# Design review: a minibinder against a Paraburkholderia DUF2622 protein

The binder covers a largely helical patch on a DUF2622 domain-containing protein from Paraburkholderia, where small nonpolar side chains lie among charged and polar ones. All structures here are models, and whether a mutation strengthens, weakens or maintains binding is decided by computation, not measurement.

Target sequence: MSRFITRVELYGTPSRQDYDNLHAAMEVRGFARTIRGDNGTVYKLPTATYYGEGLLTPEQVRQQAANAAFSVWNSCAVFTCEAMDSSWSGLELA

Starting binder, 91 residues: NNEEEKQRALNKAMTEGLIKLYKMAKALKKKIKSASAEQRKQMKELIKEMKKLIKEGQEDIDNGEVSEEKLKEFQKKVDEIAEKFKKVAAQ

In silico complex, binder last:
Amino acid sequence: MSRFITRVELYGTPSRQDYDNLHAAMEVRGFARTIRGDNGTVYKLPTATYYGEGLLTPEQVRQQAANAAFSVWNSCAVFTCEAMDSSWSGLELA
Amino acid sequence: NNEEEKQRALNKAMTEGLIKLYKMAKALKKKIKSASAEQRKQMKELIKEMKKLIKEGQEDIDNGEVSEEKLKEFQKKVDEIAEKFKKVAAQ
Repeated sequence: MSRFITRVELYGTPSRQDYDNLHAAMEVRGFARTIRGDNGTVYKLPTATYYGEGLLTPEQVRQQAANAAFSVWNSCAVFTCEAMDSSWSGLELA
Repeated sequence: NNEEEKQRALNKAMTEGLIKLYKMAKALKKKIKSASAEQRKQMKELIKEMKKLIKEGQEDIDNGEVSEEKLKEFQKKVDEIAEKFKKVAAQ
């Protein structure tokens, strides 16, 4: 079971509603806006940054995210990385 | 170019339906803990229908197979599920 971090950027002048629609479309496909720490505490990820797990390659995860993003907005960047480990600071509790 | 824009519009409309199904499924999952055994069975069956339709719609988007006809059929199924949801959630 591989772990993934995906970041989506909406180019141009997207509204708050466009980002809300993006988040919903991503959630439908199993992309979470939260991440769980080692002690079970759940944190909010930065804007348009998503956590996912699956038996998928990074390319497959990126394509899933791209399909969600482009169903909401027509000019997007999508970056997916497979995470061996993660570290963070400054995140708010979910 | 024009075909790409049409496909994006179809995908967008289908995605709106997928989001609606997802929200209804989440609402049922929250209610299932306090439901009777019979209500729980009805909710689980409806959630299963919702998940199946979500998967089918996502596959159509992924494969570029959302047509106007498929979208209309999908929207009709979403409306039918929404009616079932209203009955089950009103208990």

At the start, the binder's first helix sets Lys12 and Thr15 against target Ser71, with Thr15 forming a hydrogen bond. Its Ile19 rests on target Ala24 and Ala25, and its Tyr22 on target Glu27 and Val28. From the second helix, Gln58 lies against target Arg29 and hydrogen-bonds to the backbone of Val28, while Asp62 forms a salt bridge with Arg29 and hydrogen bonds with target Gln64 and Asn67.

Each mutant is built from and compared with the working design, meaning the best design so far.

## Methionine in place of Glu16

When methionine replaces Glu16 in the first helix, predicted binding improves. The glutamate has no stable contact with the target, whereas methionine packs against target Asn21, probably because its flexible, uncharged chain can settle on that surface. Binder Lys26 also gains a salt bridge with target Glu27. Met16 joins the working design.

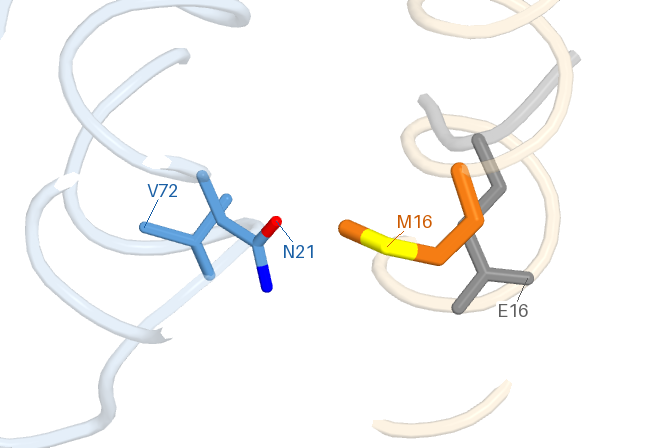
Methionine (orange) in place of Glu16 (gray), with target Asn21 and Val72 in blue. The close-ups each come from a single predicted structure, whose polar contacts are dashed; the description keeps to bonds found in a majority of the models.

## Aspartate in place of Tyr22

With aspartate in place of Tyr22, modelled binding rises. The tyrosine lies against target Glu27 and Val28. Aspartate keeps the Val28 contact but brings a negative charge close to Glu27, which would normally be unfavorable, so the contacts do not explain the gain. A smaller side chain may simply fit better here. Asp22 is carried forward.

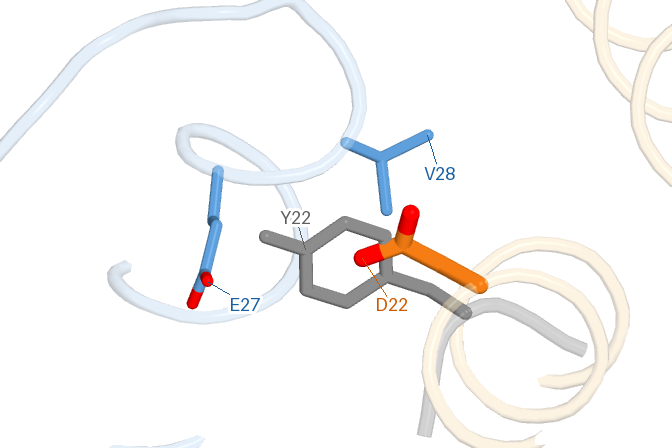
Aspartate in place of Tyr22, with target Glu27 and Val28.

## Leucine in place of Met16

Leucine in place of Met16 weakens predicted affinity. Methionine packs against target Asn21, but the shorter, branched leucine only grazes it. Both are hydrophobic, which suggests that reach and flexibility matter here as well as nonpolar character. Met16 stays.

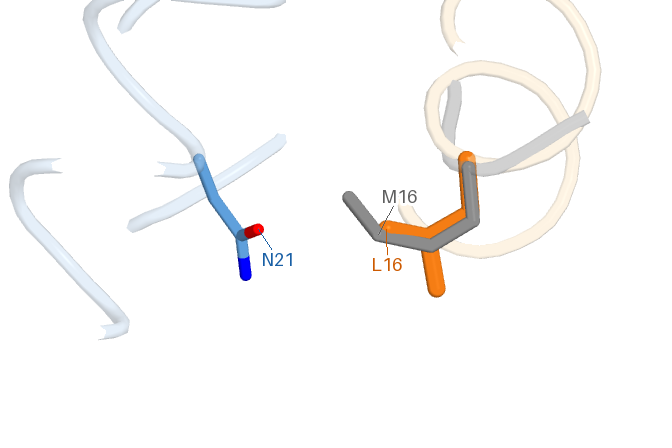
Leucine in place of Met16, with target Asn21.

## Isoleucine in place of Gln58

Swapped in for Gln58 on the second helix, isoleucine boosts computed binding. Both residues pack against target Arg29, and the mutant adds a contact between binder Leu18 and target Val28. An arginine has a hydrocarbon stem beneath its charged tip, and isoleucine plausibly suits that stem better than a polar amide does. Ile58 enters the working design.

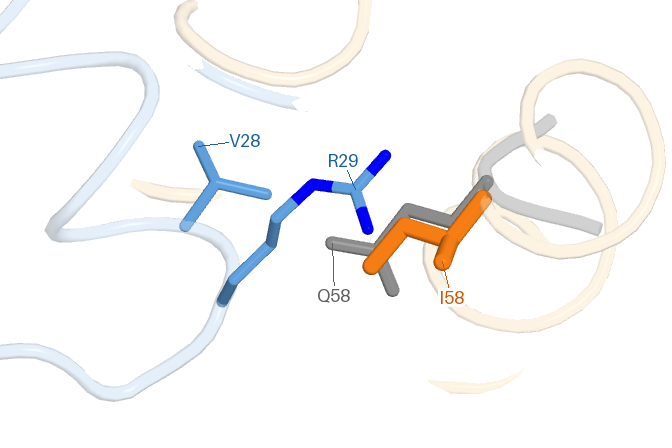
Isoleucine in place of Gln58, with target Val28 and Arg29.

## Valine in place of Gln39

The predicted outcome of valine in place of Gln39 is essentially no change in binding. This second-helix position is away from the interface, and neither side chain makes a lasting contact with the target. The working design keeps Gln39.

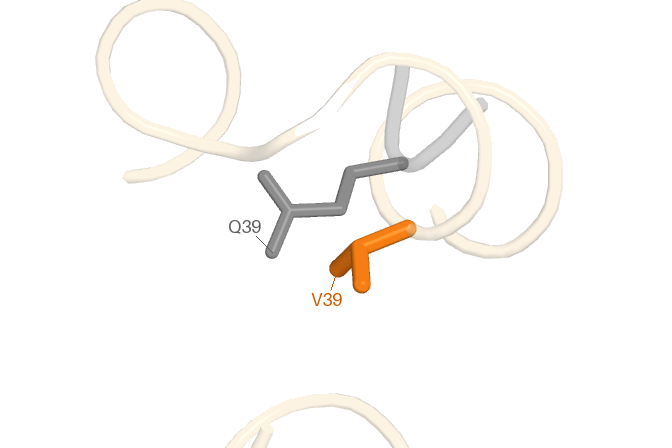
Valine in place of Gln39, with no target residue close enough to be drawn.

## Valine in place of Ile61

Valine in place of Ile61 is expected to leave affinity about intact. The isoleucine only brushes target Arg29, and valine brushes Arg29 and Ser71. Target Val28 trades its contact with binder Leu18 for one with Ile58, an exchange that may roughly balance. Ile61 is retained.

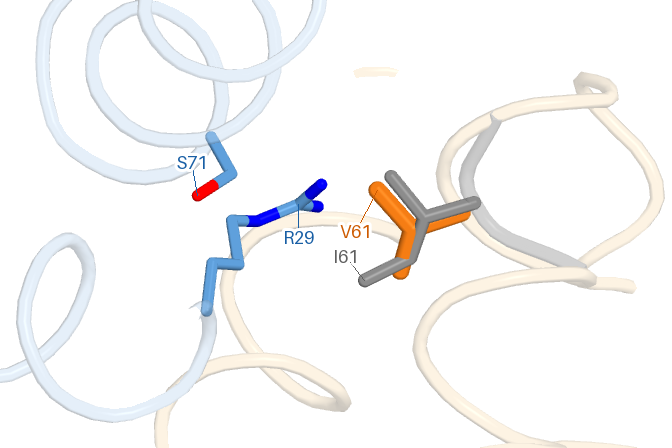
Valine in place of Ile61, with target Arg29 and Ser71.

## Methionine in place of Leu18

When methionine is introduced at Leu18, modelled binding is essentially unchanged. Leucine packs against target Val28, while methionine makes only glancing contact with it. Loosening this first-helix contact seems to cost little, so it is probably a secondary one. Leu18 remains.

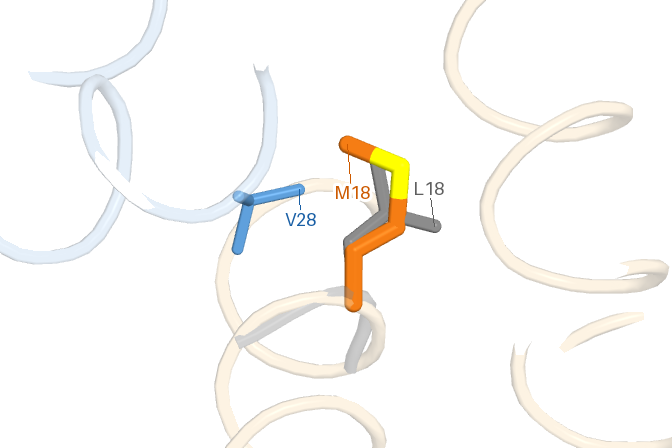
Methionine in place of Leu18, with target Val28.

## Phenylalanine in place of Asp60

With phenylalanine in place of Asp60, predicted binding stays about level. Although the position lies between interface residues along the second helix, neither the acid nor the aromatic ring engages the target steadily. The added hydrophobic surface apparently has nothing on the target to cover. Asp60 is kept.

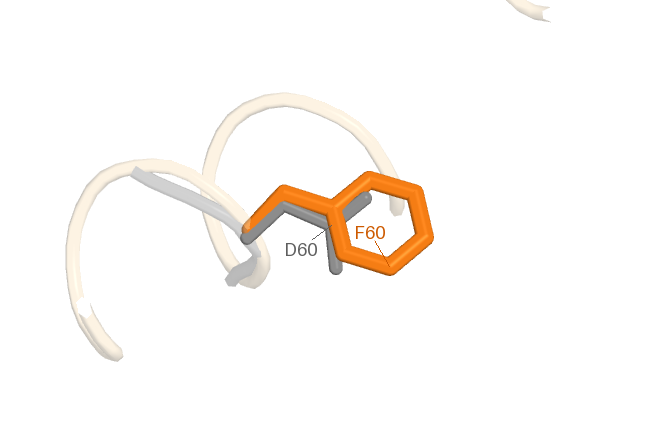
Phenylalanine in place of Asp60, with no target residue near enough to be shown.

## Alanine in place of Ile58

Alanine in place of Ile58 sharply weakens computed affinity. Isoleucine packs against target Arg29, which alanine's methyl group scarcely reaches. Taken with the glutamine result, this suggests that position 58 needs enough bulk to meet the arginine and does best when that bulk is nonpolar. Ile58 stays.

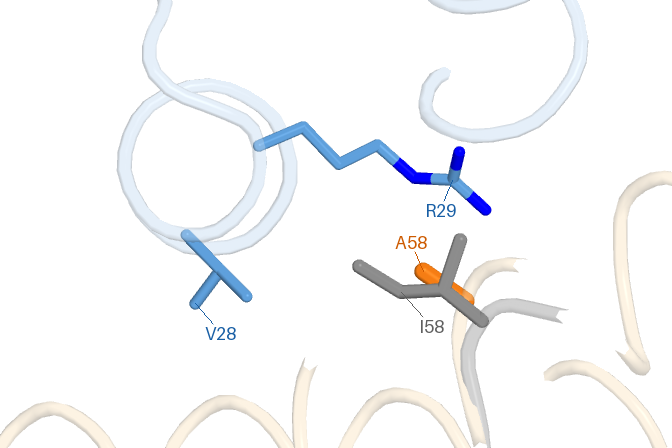
Alanine in place of Ile58, with target Val28 and Arg29.

## Leucine in place of Ile54

Swapped in for Ile54, leucine does not appreciably alter predicted binding. Either isomer makes only marginal contact with target Val28 from the second helix. Binder Ile58 gains a contact with Val28, but with no evident benefit. The working design keeps Ile54.

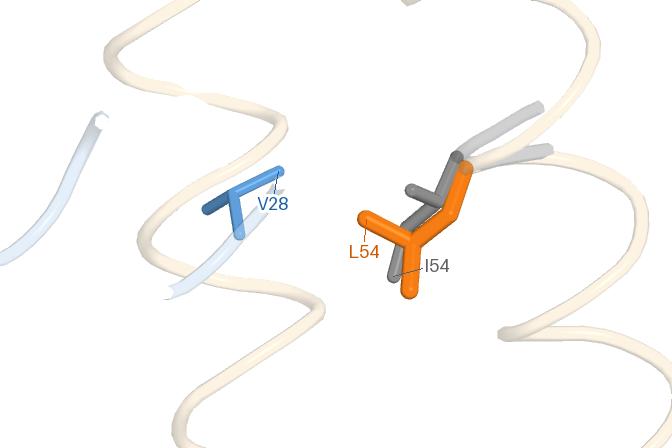
Leucine in place of Ile54, with target Val28.

## Histidine in place of Asp62

The modelled outcome of histidine in place of Asp62 is a large loss of binding. Aspartate forms a salt bridge with target Arg29 and a hydrogen bond with Asn67. The mutant cannot be placed reliably on the target, so its contacts are unknown. Losing the negative charge is a likely cause, though the bulkier ring could contribute. Asp62 is retained.

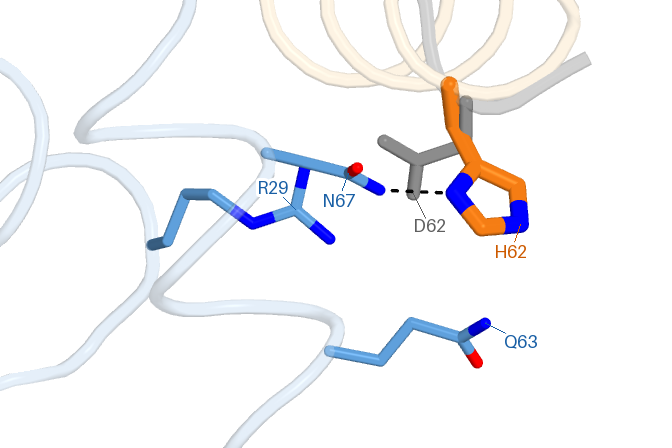
Histidine in place of Asp62, with target Arg29, Gln63 and Asn67.

## Glutamate in place of Asp22

Glutamate in place of Asp22 is expected to lower affinity. Both acids pack against target Val28 and sit near the like charge of Glu27, so the contacts do not distinguish them. Aspartate now outperforms both tyrosine and glutamate, which is consistent with a preference for a short side chain. Asp22 remains.

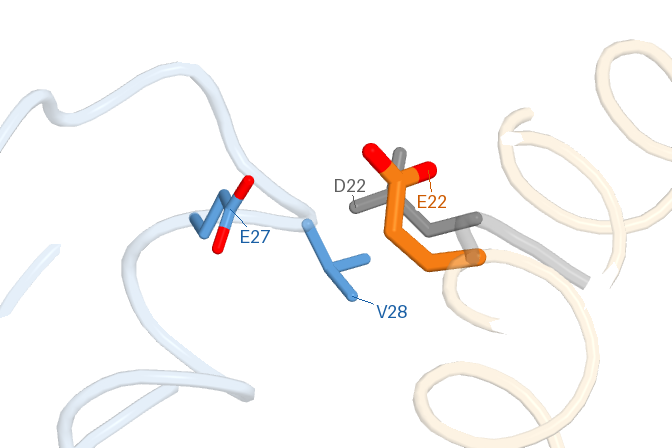
Glutamate in place of Asp22, with target Glu27 and Val28.

## Methionine in place of Ile19

When methionine takes the place of Ile19, predicted binding is greatly weakened. In the working design, isoleucine sits on target Ala24, Ala25 and Val28. Methionine keeps Ala24 and Val28 but exchanges Ala25 for Glu27.

Other first-helix contacts change too. Binder Thr15 loses its hydrogen bond and packing with target Ser71 and meets Ala24 instead, and Asp22 leaves Val28. Binder Arg8 and Lys12 pick up target Trp73 and Val72, respectively. The longer side chain seems to unseat the helix, and the new contacts do not compensate. Ile19 stays.

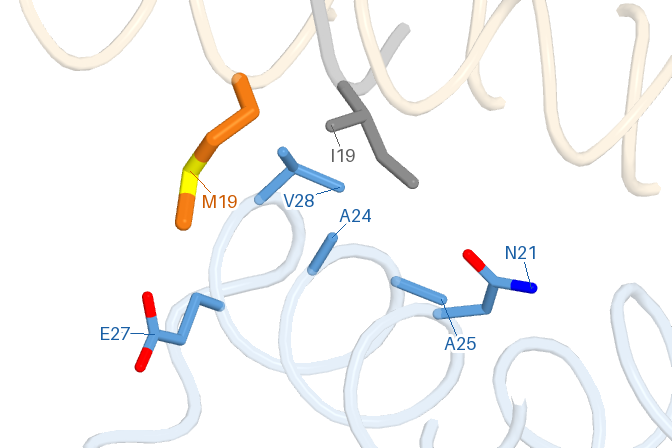
Methionine in place of Ile19, with target Asn21, Ala24, Ala25, Glu27 and Val28.

## Threonine in place of Ile19

With threonine in place of Ile19, computed binding falls, though less steeply than with methionine. Threonine is branched like isoleucine but smaller and polar, and it loses target Ala25 and only skims Ala24 and Val28. Again binder Thr15 parts from Ser71 and Asp22 from Val28, while binder Arg8 gains contacts with target Ser71, Val72 and Trp73. Both mutants suggest that isoleucine's fit holds the rest of the helix in position. Ile19 is kept.

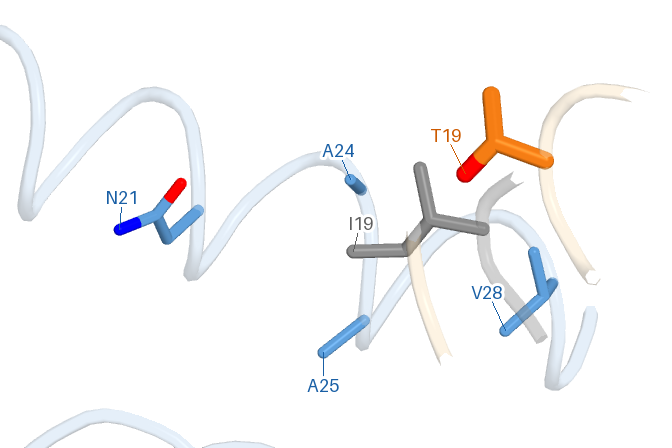
Threonine in place of Ile19, with target Asn21, Ala24, Ala25 and Val28.

## Asparagine in place of Asp62

Asparagine in place of Asp62 severely weakens predicted affinity. It is nearly the same shape as aspartate and hydrogen-bonds to target Arg29, Gln64 and Asn67, but being neutral it cannot form the salt bridge. Binder Leu18 also loses Val28, although that happens without penalty in the Val61 mutant. The missing charge is therefore the likelier cause. Asp62 remains.

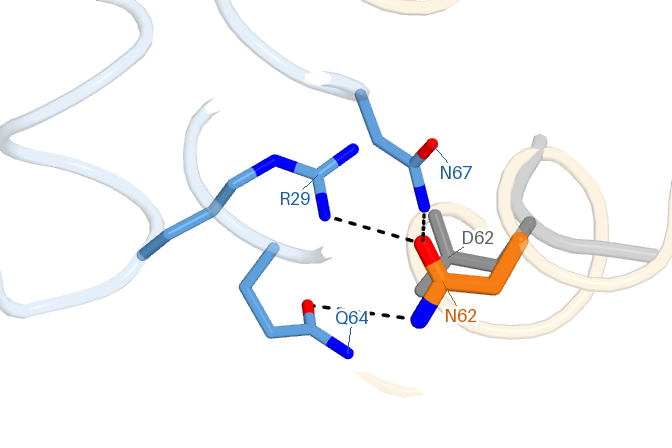
Asparagine in place of Asp62, with target Arg29, Gln64 and Asn67.

## Threonine in place of Asp62

Swapped in for Asp62, threonine strongly impairs modelled binding. The salt bridge with target Arg29 disappears, and the hydrogen bond with Asn67 gives way to a faint contact. Histidine, asparagine and threonine differ in size and shape but all lack a negative charge, which points to the pairing with Arg29 as the key interaction here. Asp62 stays.

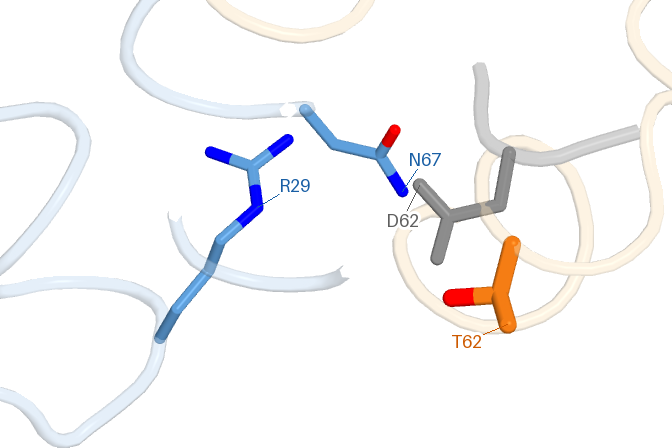
Threonine in place of Asp62, with target Arg29 and Asn67.

## The final design

The best design carries methionine in place of Glu16, aspartate in place of Tyr22 and isoleucine in place of Gln58. It is predicted to bind far better than the starting binder, and its interface is modelled with confidence.

Final sequence: NNEEEKQRALNKAMTMGLIKLDKMAKALKKKIKSASAEQRKQMKELIKEMKKLIKEGIEDIDNGEVSEEKLKEFQKKVDEIAEKFKKVAAQ

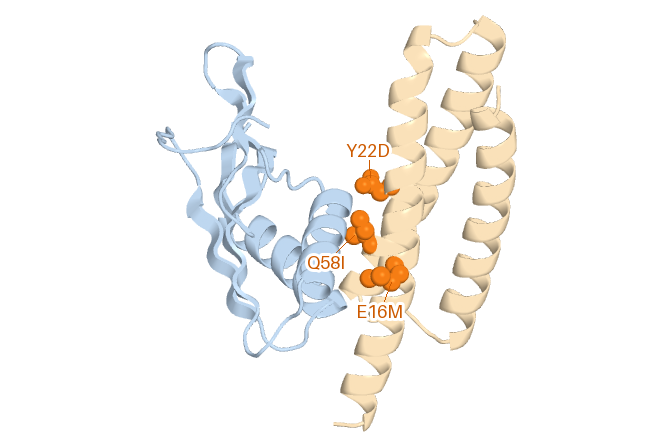
The whole final complex, with the target in pale blue, the binder in pale orange and the side chains that differ from the start as orange spheres.

## What this target wants from a binder

The predictions favor a binder that engages target Arg29 with both charge and packing. Aspartate at binder position 62 supplies the salt bridge and a hydrogen bond to Asn67, and isoleucine at 58 supplies nonpolar bulk. Neutral replacements at 62, even ones that hydrogen-bond well, and alanine at 58 carry large predicted penalties.

On the first helix, the models favor isoleucine at 19 over target Ala24, Ala25 and Val28. The longer methionine and the smaller, polar threonine are best avoided there, as both disrupt the hydrogen bond from binder Thr15 to target Ser71. Position 16 does best with methionine, which reaches target Asn21 better than leucine or glutamate. Position 22 prefers the short aspartate to tyrosine or glutamate, despite the nearby charge of target Glu27.

Binder Arg8, Lys12 and Lys26 contact target Asn74, Ser71 and Glu27, respectively, but neither they nor Thr15 are mutated, so their importance is untested. Conservative changes at binder positions 18, 54 and 61, and hydrophobic residues at the noncontacting positions 39 and 60, make little difference to predicted binding.